Designing a binder for a Burkholderiales carrier domain

This site poses a mixed chemical problem: exposed leucine, methionine and phenylalanine side chains lie among acidic residues and arginines. A binder has to cover the greasy surface while accommodating the charges around it. The target is a carrier domain-containing protein from Burkholderiales, possibly just one domain of it.

Target sequence: MSTTTFEAVADLLNTKFDVPRENIQLQAELQSLGLDSLMLMEFVFAVEDKFAVRIPEENLDPRQAHLTLADLCRAVDGCQAPGATLAAAA

The starting design is a 93-residue helical minibinder: SSPADRAFARALKKLLEKQFKKYAKKVKAAGGSPAVKKALLEETHGILFEFAKENAGESDLARKYADRFKRTREAGMEADFVEFLFSDPIANQ

Backbone model:
């Protein structure tokens, strides 16, 4: 998992979704971020846009409800071509 | 987010709240039957999918939802996705 990925995700959560920075940690579950289900979908879409990826449906399956930010970042990294998305967020 | 995206998000929230109220009432009347829950969630999926498609030409957010609804249908995850959308403070009203 790239630290660049987590840094971009954390910035997005803090600046666009008003999540307090102290709540943005790799081990934090997505459900613990204070976002309702519609805002979580908007967050996922924003991540997909920022990294130009499409996160597989099974990686967002509610029956695996304890997904963490680390899991999300790992999914993003797994969807990308090696090295192609370095610091692409401007 | 564009004005069209904000308008779509507000409309989707209201539609989801309406659908949750109908769902909760019908499931309660059916004694919590798992088969009834599944059928209602799949019906709701279709309603939400059509709504997203109707707005996809004007709202990028709507287009993304329409794609997500299409993919969850193709994966057989319709009920799972709607249950997720219902699972949080928006759905508990």
């Amino acid at each position: 998992m790239s630290t660049t990925t987590f840094e971009a995700v954390a910035d997005l959560l803090n600046t666009k979704f008003d999540v307090p920075r102290e709540n943005i940690q790799l081990q934090a579950e997505l459900q613990s971020l204070g976002l309702d289900s519609l805002m979580l979908m908007e967050f996922v879409f924003a991540v997909e846009d920022k990294f130009a990826v499409r996160i597989p449906e099974e990686n967002l399956d509610p029956r695996q409800a304890h997904l963490t930010l680390a899991d999300l970042c790992r999914a993003v990294d797994g969807c990308q071509a090696p090295g192609a998305t370095l610091a692409a967020a401007a | 987010s564009s004005p069209a995206d904000r308008a779509f998000a507000r409309a989707l929230k209201k539609l989801l709240e309406k659908q949750f109220k109908k769902y909760a009432k019908k499931v309660k009347a059916a004694g919590g039957s798992p088969a009834v829950k599944k059928a209602l969630l799949e019906e709701t999926h279709g309603i939400l999918f059509e709504f997203a498609k109707e707005n996809a030409g004007e709202s990028d957010l709507a287009r993304k939802y329409a794609d997500r609804f299409k993919r969850t249908r193709e994966a057989g995850m319709e009920a799972d996705f709607v249950e997720f959308l219902f699972s949080d403070p928006i759905a508990n009203q």

Nothing here has been assayed, so all structures and effects on binding are a model's predictions. Each variant is made from, and compared with, the best design so far, called the template. Mutations are always in the binder, and the residues they contact belong to the target.

1. This variant changes lysine 13 to arginine, aspartate 67 to asparagine, arginine 68 to glutamine and isoleucine 90 to valine. Lys13 rests on target Leu38, Asp67 grazes Arg54, and Ile90 touches Asp36. Arg68, in helix 3, lies against Met41 and Phe45 and forms salt bridges with Glu48 and Glu57. Do these mutations bring stronger predicted binding? No, it weakens greatly, and the variant cannot be placed reliably. Losing the well-connected arginine is a plausible cause, though it is not isolated here.

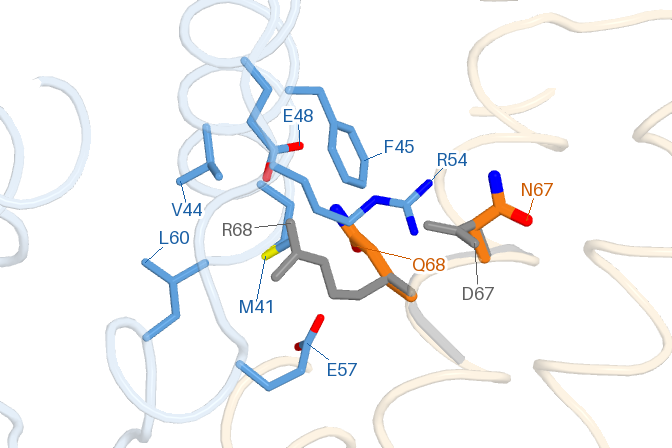
Arginine 68 to glutamine and aspartate 67 to asparagine, overlaid on the template's pose near target Met41, Phe45, Arg54 and Glu57, with old side chains gray, new ones orange and target residues blue. Each close-up shows one of several predicted models, with close polar atoms joined by dashes; the text follows the consensus of the predictions, so the two can differ.

2. Next come arginine 68 to glycine, arginine 71 to glutamine, phenylalanine 81 to tyrosine and phenylalanine 84 to leucine. Both arginines pair with target Glu57, and both phenylalanines, in helix 4, touch Met41. Is predicted binding unchanged? No, it falls steeply, leaving no trustworthy pose. Charge pairing and nonpolar coverage are altered together, and either could be responsible.

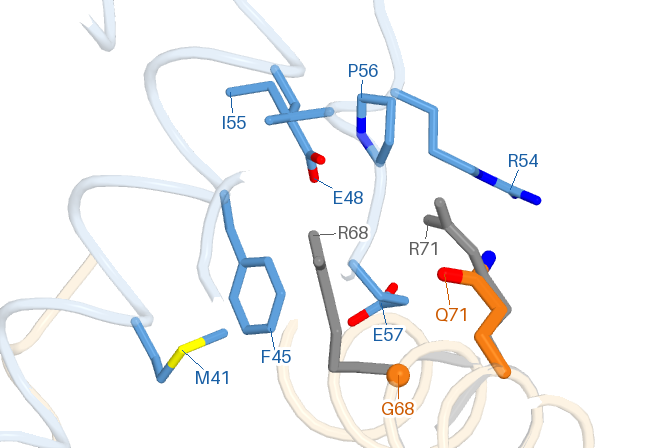
Arginine 68 to glycine and arginine 71 to glutamine, overlaid on the template's pose near target Met41, Phe45, Arg54 and Glu57.

3. Take aspartate 67 to glutamate, arginine 71 to methionine, methionine 77 to glutamate and aspartate 80 to serine. Asp67 grazes target Arg54, Arg71 and Met77 touch Glu57, and Asp80 pairs with Arg63. Which is predicted to bind more strongly, variant or template? The template. Met71 touches Glu57 without a salt bridge, and Ser80 hydrogen-bonds to Arg63. Glu77 pairs with Arg63 but sits near Glu57, so repulsion may contribute.

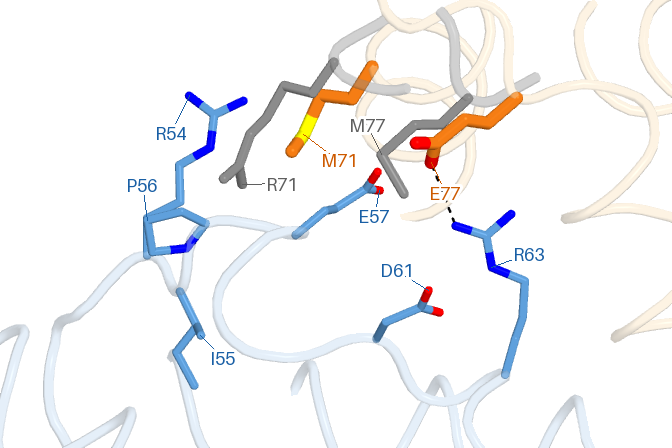
Arginine 71 to methionine and methionine 77 to glutamate, with target Arg54, Glu57 and Arg63.

4. The only mutation is arginine 71 to glutamate. This helix 3 arginine lies against target Arg54, a like charge, and Glu57, an opposite one. Would reversing its charge strengthen the modelled grip? No, the grip weakens. Glu71 forms a salt bridge with Arg54, but approaches target Glu58 and no longer packs on Arg54 or Glu57. The new pairing apparently does not make up for these costs.

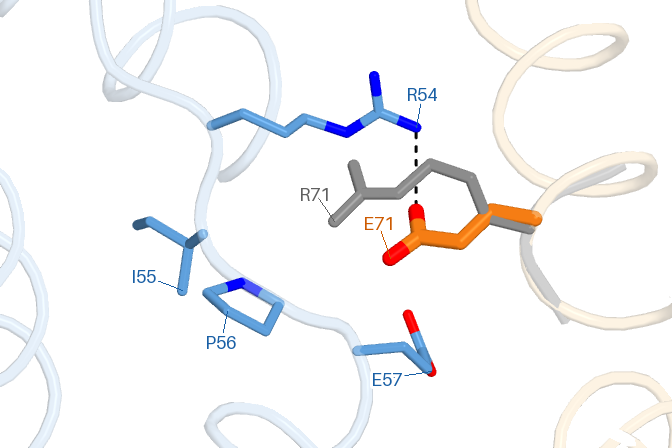
Arginine 71 to glutamate, with target Arg54 and Glu57.

5. Consider phenylalanine 84 to glutamine. The ring covers target Ser37, Leu40, Met41 and Pro62. Does this give stronger computed binding? No, binding weakens. Of those partners, Gln84 keeps only Pro62. A polar amide is probably a poor replacement for a broad aromatic face on this largely nonpolar patch.

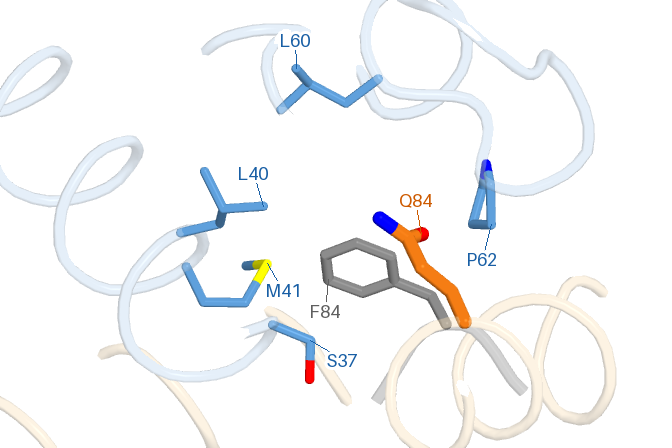
Phenylalanine 84 to glutamine, with target Ser37, Leu40, Met41 and Pro62.

6. Now arginine 71 to glutamine is tried alone, replacing the side chain that spans target Arg54 and Glu57. Does predicted binding stay the same? No, it drops sharply. Gln71 finds no lasting partner, the binder shifts, and its Phe84 leaves target Leu40. Contact at position 71 may help hold the whole binder in register.

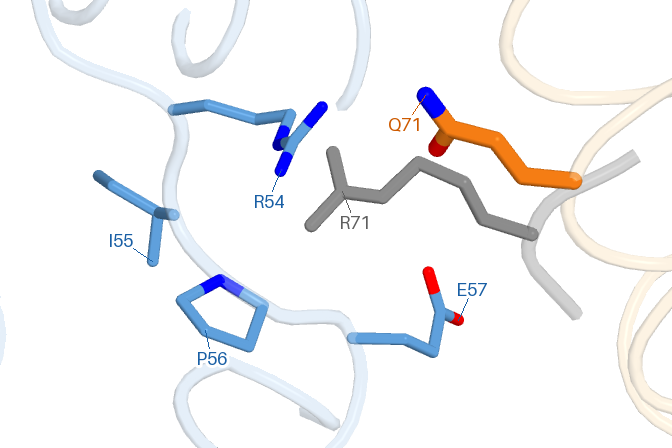
Arginine 71 to glutamine, with target Arg54 and Glu57.

7. This variant takes leucine 61 to tyrosine. Near the start of helix 3, the leucine rests on target Glu42 and Phase45's neighbouring surface, including the Phe45 side of the site. Which does the model rank as the stronger binder? The template. Tyr61 keeps both contacts and adds a hydrogen bond to Glu42, while binder Met77 loses touch with Glu57. The contacts do not clearly explain the decline, but an extra hydrogen bond evidently guarantees nothing.

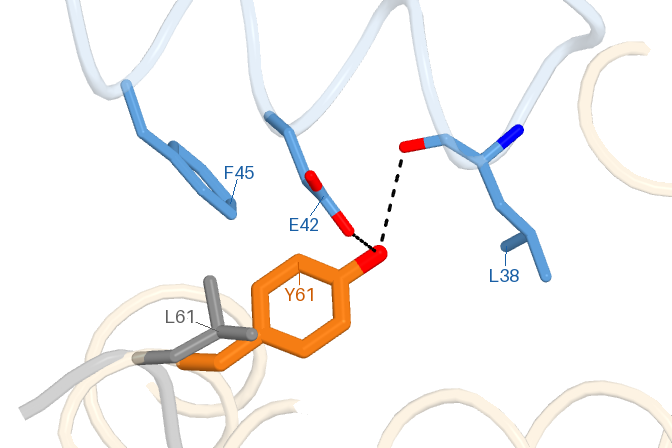
Leucine 61 to tyrosine, with target Leu38, Glu42 and Phe45.

8. Here the mutation is arginine 71 to histidine, again at the residue touching target Arg54 and Glu57. Would it tighten the predicted grip? No, binding stays roughly where it was, and the template is kept. His71 packs on both residues without a salt bridge. Since glutamate and glutamine each lose that packing, it may matter more here than charge does.

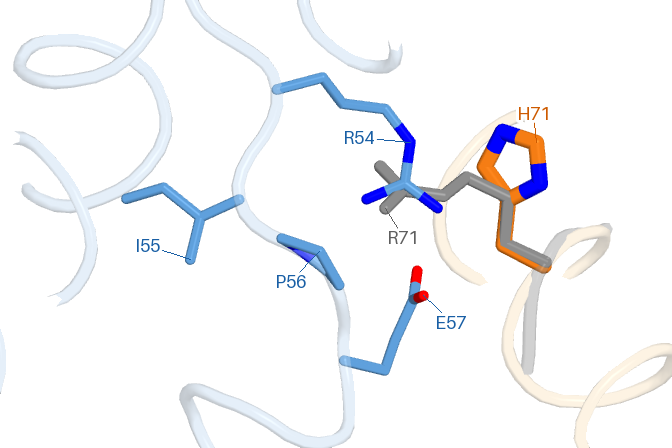
Arginine 71 to histidine, with target Arg54 and Glu57.

9. Try lysine 13 to tyrosine, tyrosine 65 to isoleucine, arginine 71 to threonine and phenylalanine 84 to tryptophan. Lys13 touches target Leu38, Tyr65 covers Met41 and Phe45, Arg71 pairs with Glu57, and Phe84 covers the Leu40 patch. Is stronger binding expected? No, much weaker binding, with the placement uncertain. Side chains are reshaped across the interface, so no single one can be blamed.

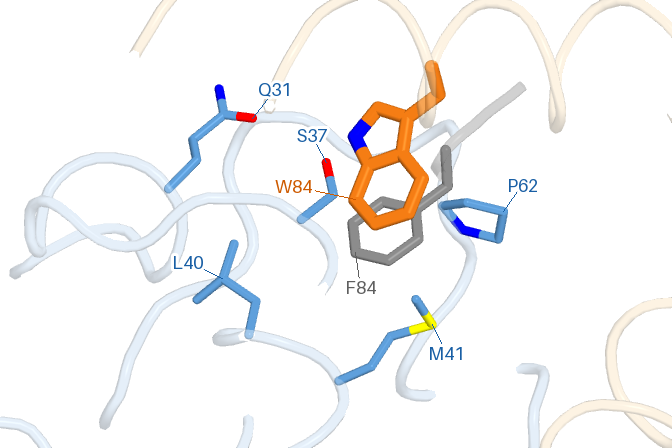
Phenylalanine 84 to tryptophan, with target Ser37, Leu40, Met41 and Pro62.

10. This set is tyrosine 65 to methionine, arginine 71 to lysine, leucine 85 to serine and proline 89 to arginine. Tyr65 lies on target Met41 and Phe45, Arg71 pairs with Glu57, the Leu85 backbone hydrogen-bonds to Ser37, and Pro89 brushes Asp36. Is computed binding unaffected? No, it goes far down, and no dependable pose emerges. Losing the ring at 65 may contribute, but the effects cannot be separated.

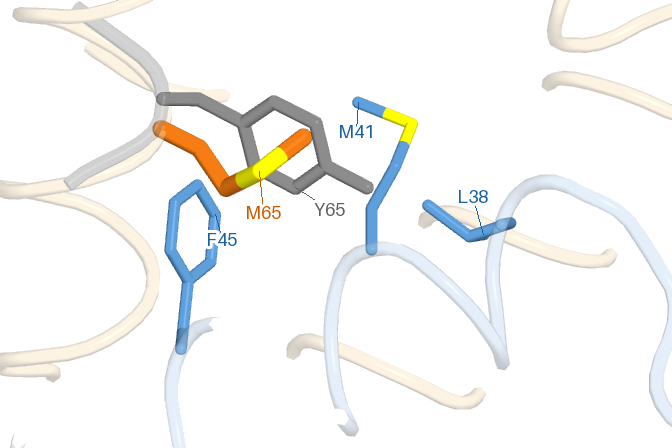
Tyrosine 65 to methionine, with target Leu38, Met41 and Phe45.

11. Arginine 68 to asparagine stands alone. Besides its packing on target Met41 and Phe45 and its bridges to Glu48 and Glu57, the arginine hydrogen-bonds to the Ile55 backbone. Does the prediction favor variant or template? The template, by a wide margin, and the variant has no convincing placement. Short, neutral asparagine presumably cannot both cross the greasy surface and reach the acids. The same may apply to the earlier glutamine and glycine.

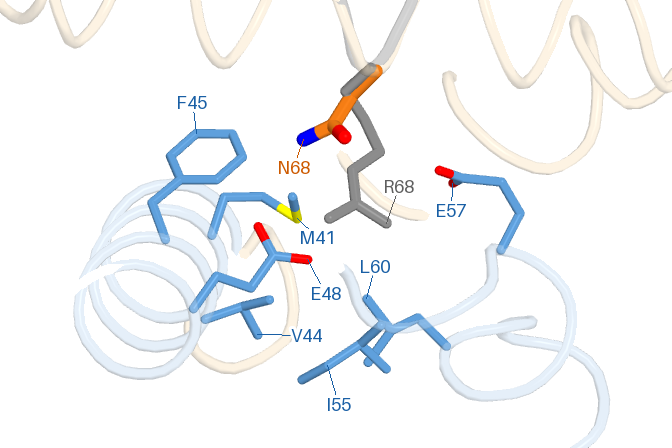
Arginine 68 to asparagine, overlaid on the template's pose near target Met41, Phe45, Glu48 and Glu57.

12. Next is tyrosine 65 to tryptophan, in helix 3, where the tyrosine covers target Met41 and Phe45. Would this strengthen the modelled grip? Yes, and the variant becomes the template. Trp65 keeps both contacts and extends to Leu38, while binder Asp88 settles against Ser37. The larger indole ring probably buries more of the target's nonpolar surface.

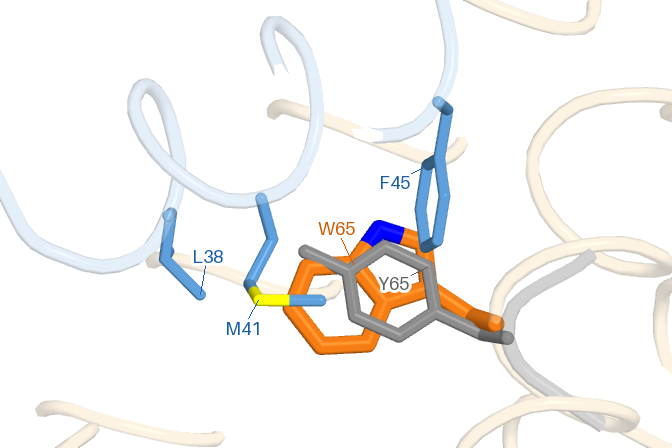
Tyrosine 65 to tryptophan, with target Leu38, Met41 and Phe45.

13. This variant combines lysine 64 to tyrosine, tryptophan 65 to methionine, aspartate 67 to glutamine and methionine 77 to tyrosine. Lys64 touches target Phe45 and pairs with Asp49, Trp65 spans Leu38, Met41 and Phe45, Asp67 grazes Arg54, and Met77 now rests on Asp61 and Pro62. Does predicted binding increase? No, it weakens greatly. Tyr64 packs on Met41, Phe45 and Glu48, and Tyr77 hydrogen-bonds to Arg63. However, the Asp49 bridge is gone and Met65 holds only Met41, losses that may outweigh the gains.

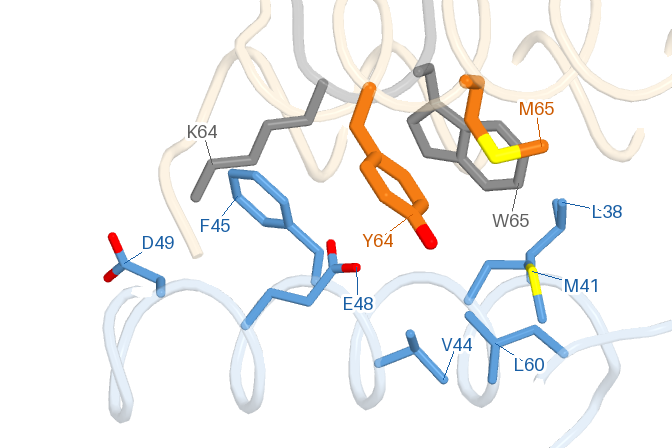
Lysine 64 to tyrosine and tryptophan 65 to methionine, with target Leu38, Met41, Phe45 and Asp49.

14. Consider leucine 85 to histidine, in helix 4, where the backbone hydrogen-bonds to target Ser37. Does this leave expected binding unchanged? No, it falls a long way. His85 hydrogen-bonds to Ser37 and packs against it, but neighbouring binder Phe84 loses Met41. The polar ring may disturb how this helix sits on the nonpolar patch.

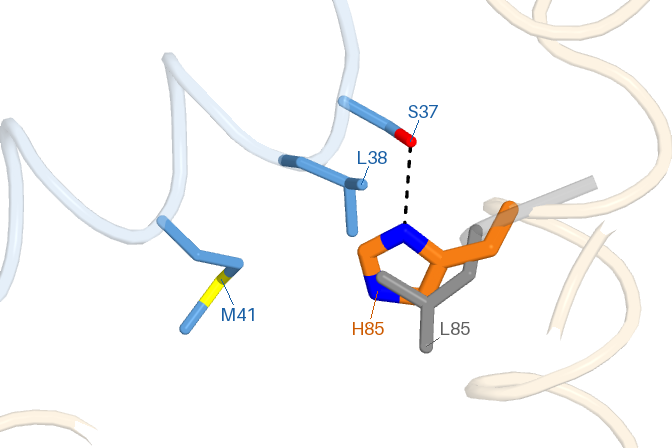
Leucine 85 to histidine, with target Ser37, Leu38 and Met41.

15. Take leucine 12 to isoleucine, leucine 61 to alanine, phenylalanine 81 to serine and aspartate 88 to tyrosine. Leu12 skims target Leu38, Leu61 touches Glu42 and Phe45, Phe81 touches Met41, and Asp88 meets Asp36 and Ser37. Which design is predicted to bind more strongly? The template, by far. Tyr88 reaches Gln31, Ser37 and Leu40, but Ala61 and Ser81 lose contact, the pose moves, and binder Phe84 leaves Met41. Shrinking the hydrophobic side chains likely contributes.

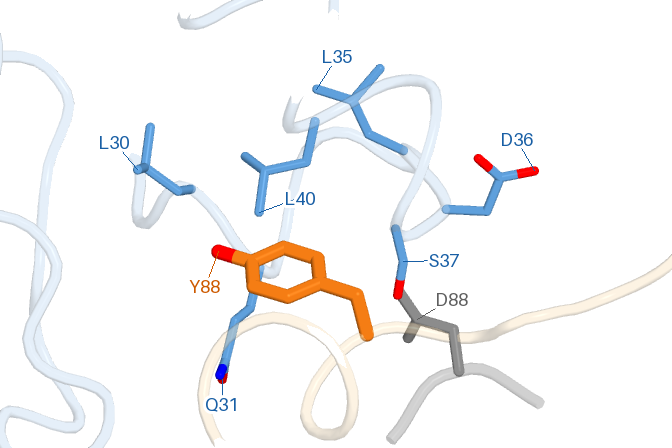
Aspartate 88 to tyrosine, with target Gln31, Asp36, Ser37 and Leu40.

16. The mutation is lysine 70 to arginine, at a helix 3 position with no persistent target contact. Would it improve the computed grip? No, binding is about the same, and the template stays. Arg70 comes near the like charge of target Arg54, apparently at little cost in this peripheral spot.

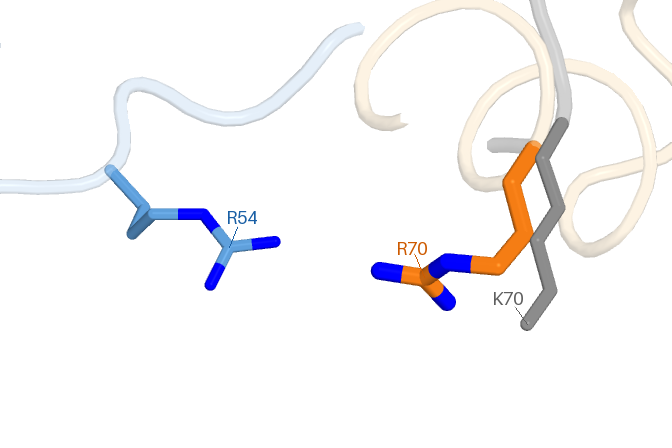
Lysine 70 to arginine, with target Arg54.

17. This variant changes glutamate 58 to lysine, threonine 72 to glutamate, glutamate 78 to alanine and aspartate 88 to proline. Binder Glu58 and Glu78 have no regular partners, Thr72 grazes target Glu57, and the loop residue Asp88 lies against Asp36 and Ser37. Do these mutations bring stronger predicted binding? Yes, and all are carried forward. Lys58, Ala78 and Pro88 make no stable contact, and Glu72 sits near the like-charged Glu57. Elsewhere, binder Lys13 gains a salt bridge to Asp36, and Pro89 packs on it. Removing an acid beside Asp36 may favor that pairing, but no mutation can be credited alone.

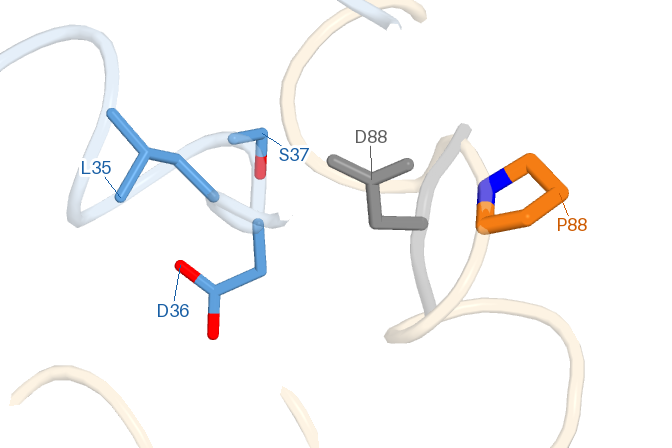
Aspartate 88 to proline, with target Leu35, Asp36 and Ser37.

The best design overall is variant 17, carrying Lys58, Trp65, Glu72, Ala78 and Pro88. It is predicted to bind far better than the starting design, with a confidently modelled interface.

Final sequence: SSPADRAFARALKKLLEKQFKKYAKKVKAAGGSPAVKKALLEETHGILFEFAKENAGKSDLARKWADRFKREREAGMAADFVEFLFSPPIANQ

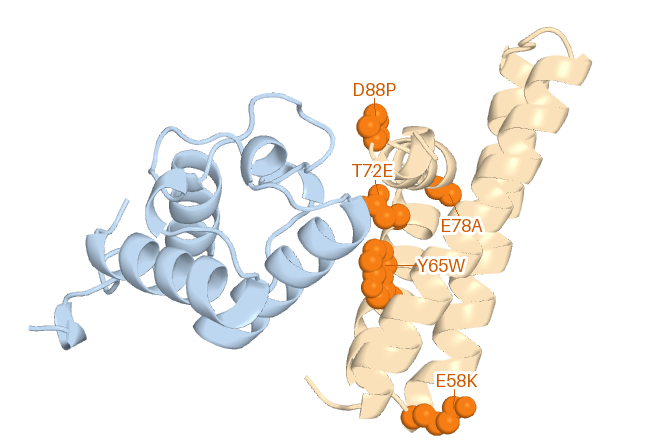
The whole final complex, with the target pale blue, the binder pale orange and side chains that differ from the start as orange spheres.

For this target, the predictions favor broad hydrophobic coverage of Leu38, Leu40, Met41 and Phase45's surrounding patch. On the binder, that means tryptophan at 65 and phenylalanine at 84, supported by Leu16, Leu61, Phe81 and Leu85. They also favor long basic side chains reaching the target's acids: above all binder Arg68 to Glu57, with Lys64 to Asp49 and Lys13 to Asp36 present but not tested alone. Binder position 71 appears to need a side chain that lies against target Arg54 and Glu57, as arginine and histidine do. The predictions argue against a short neutral residue at 68, glutamine or glutamate at 71, glutamine at 84, tyrosine at 61 and histidine at 85. More broadly, they disfavor gaining a polar contact at the expense of existing packing.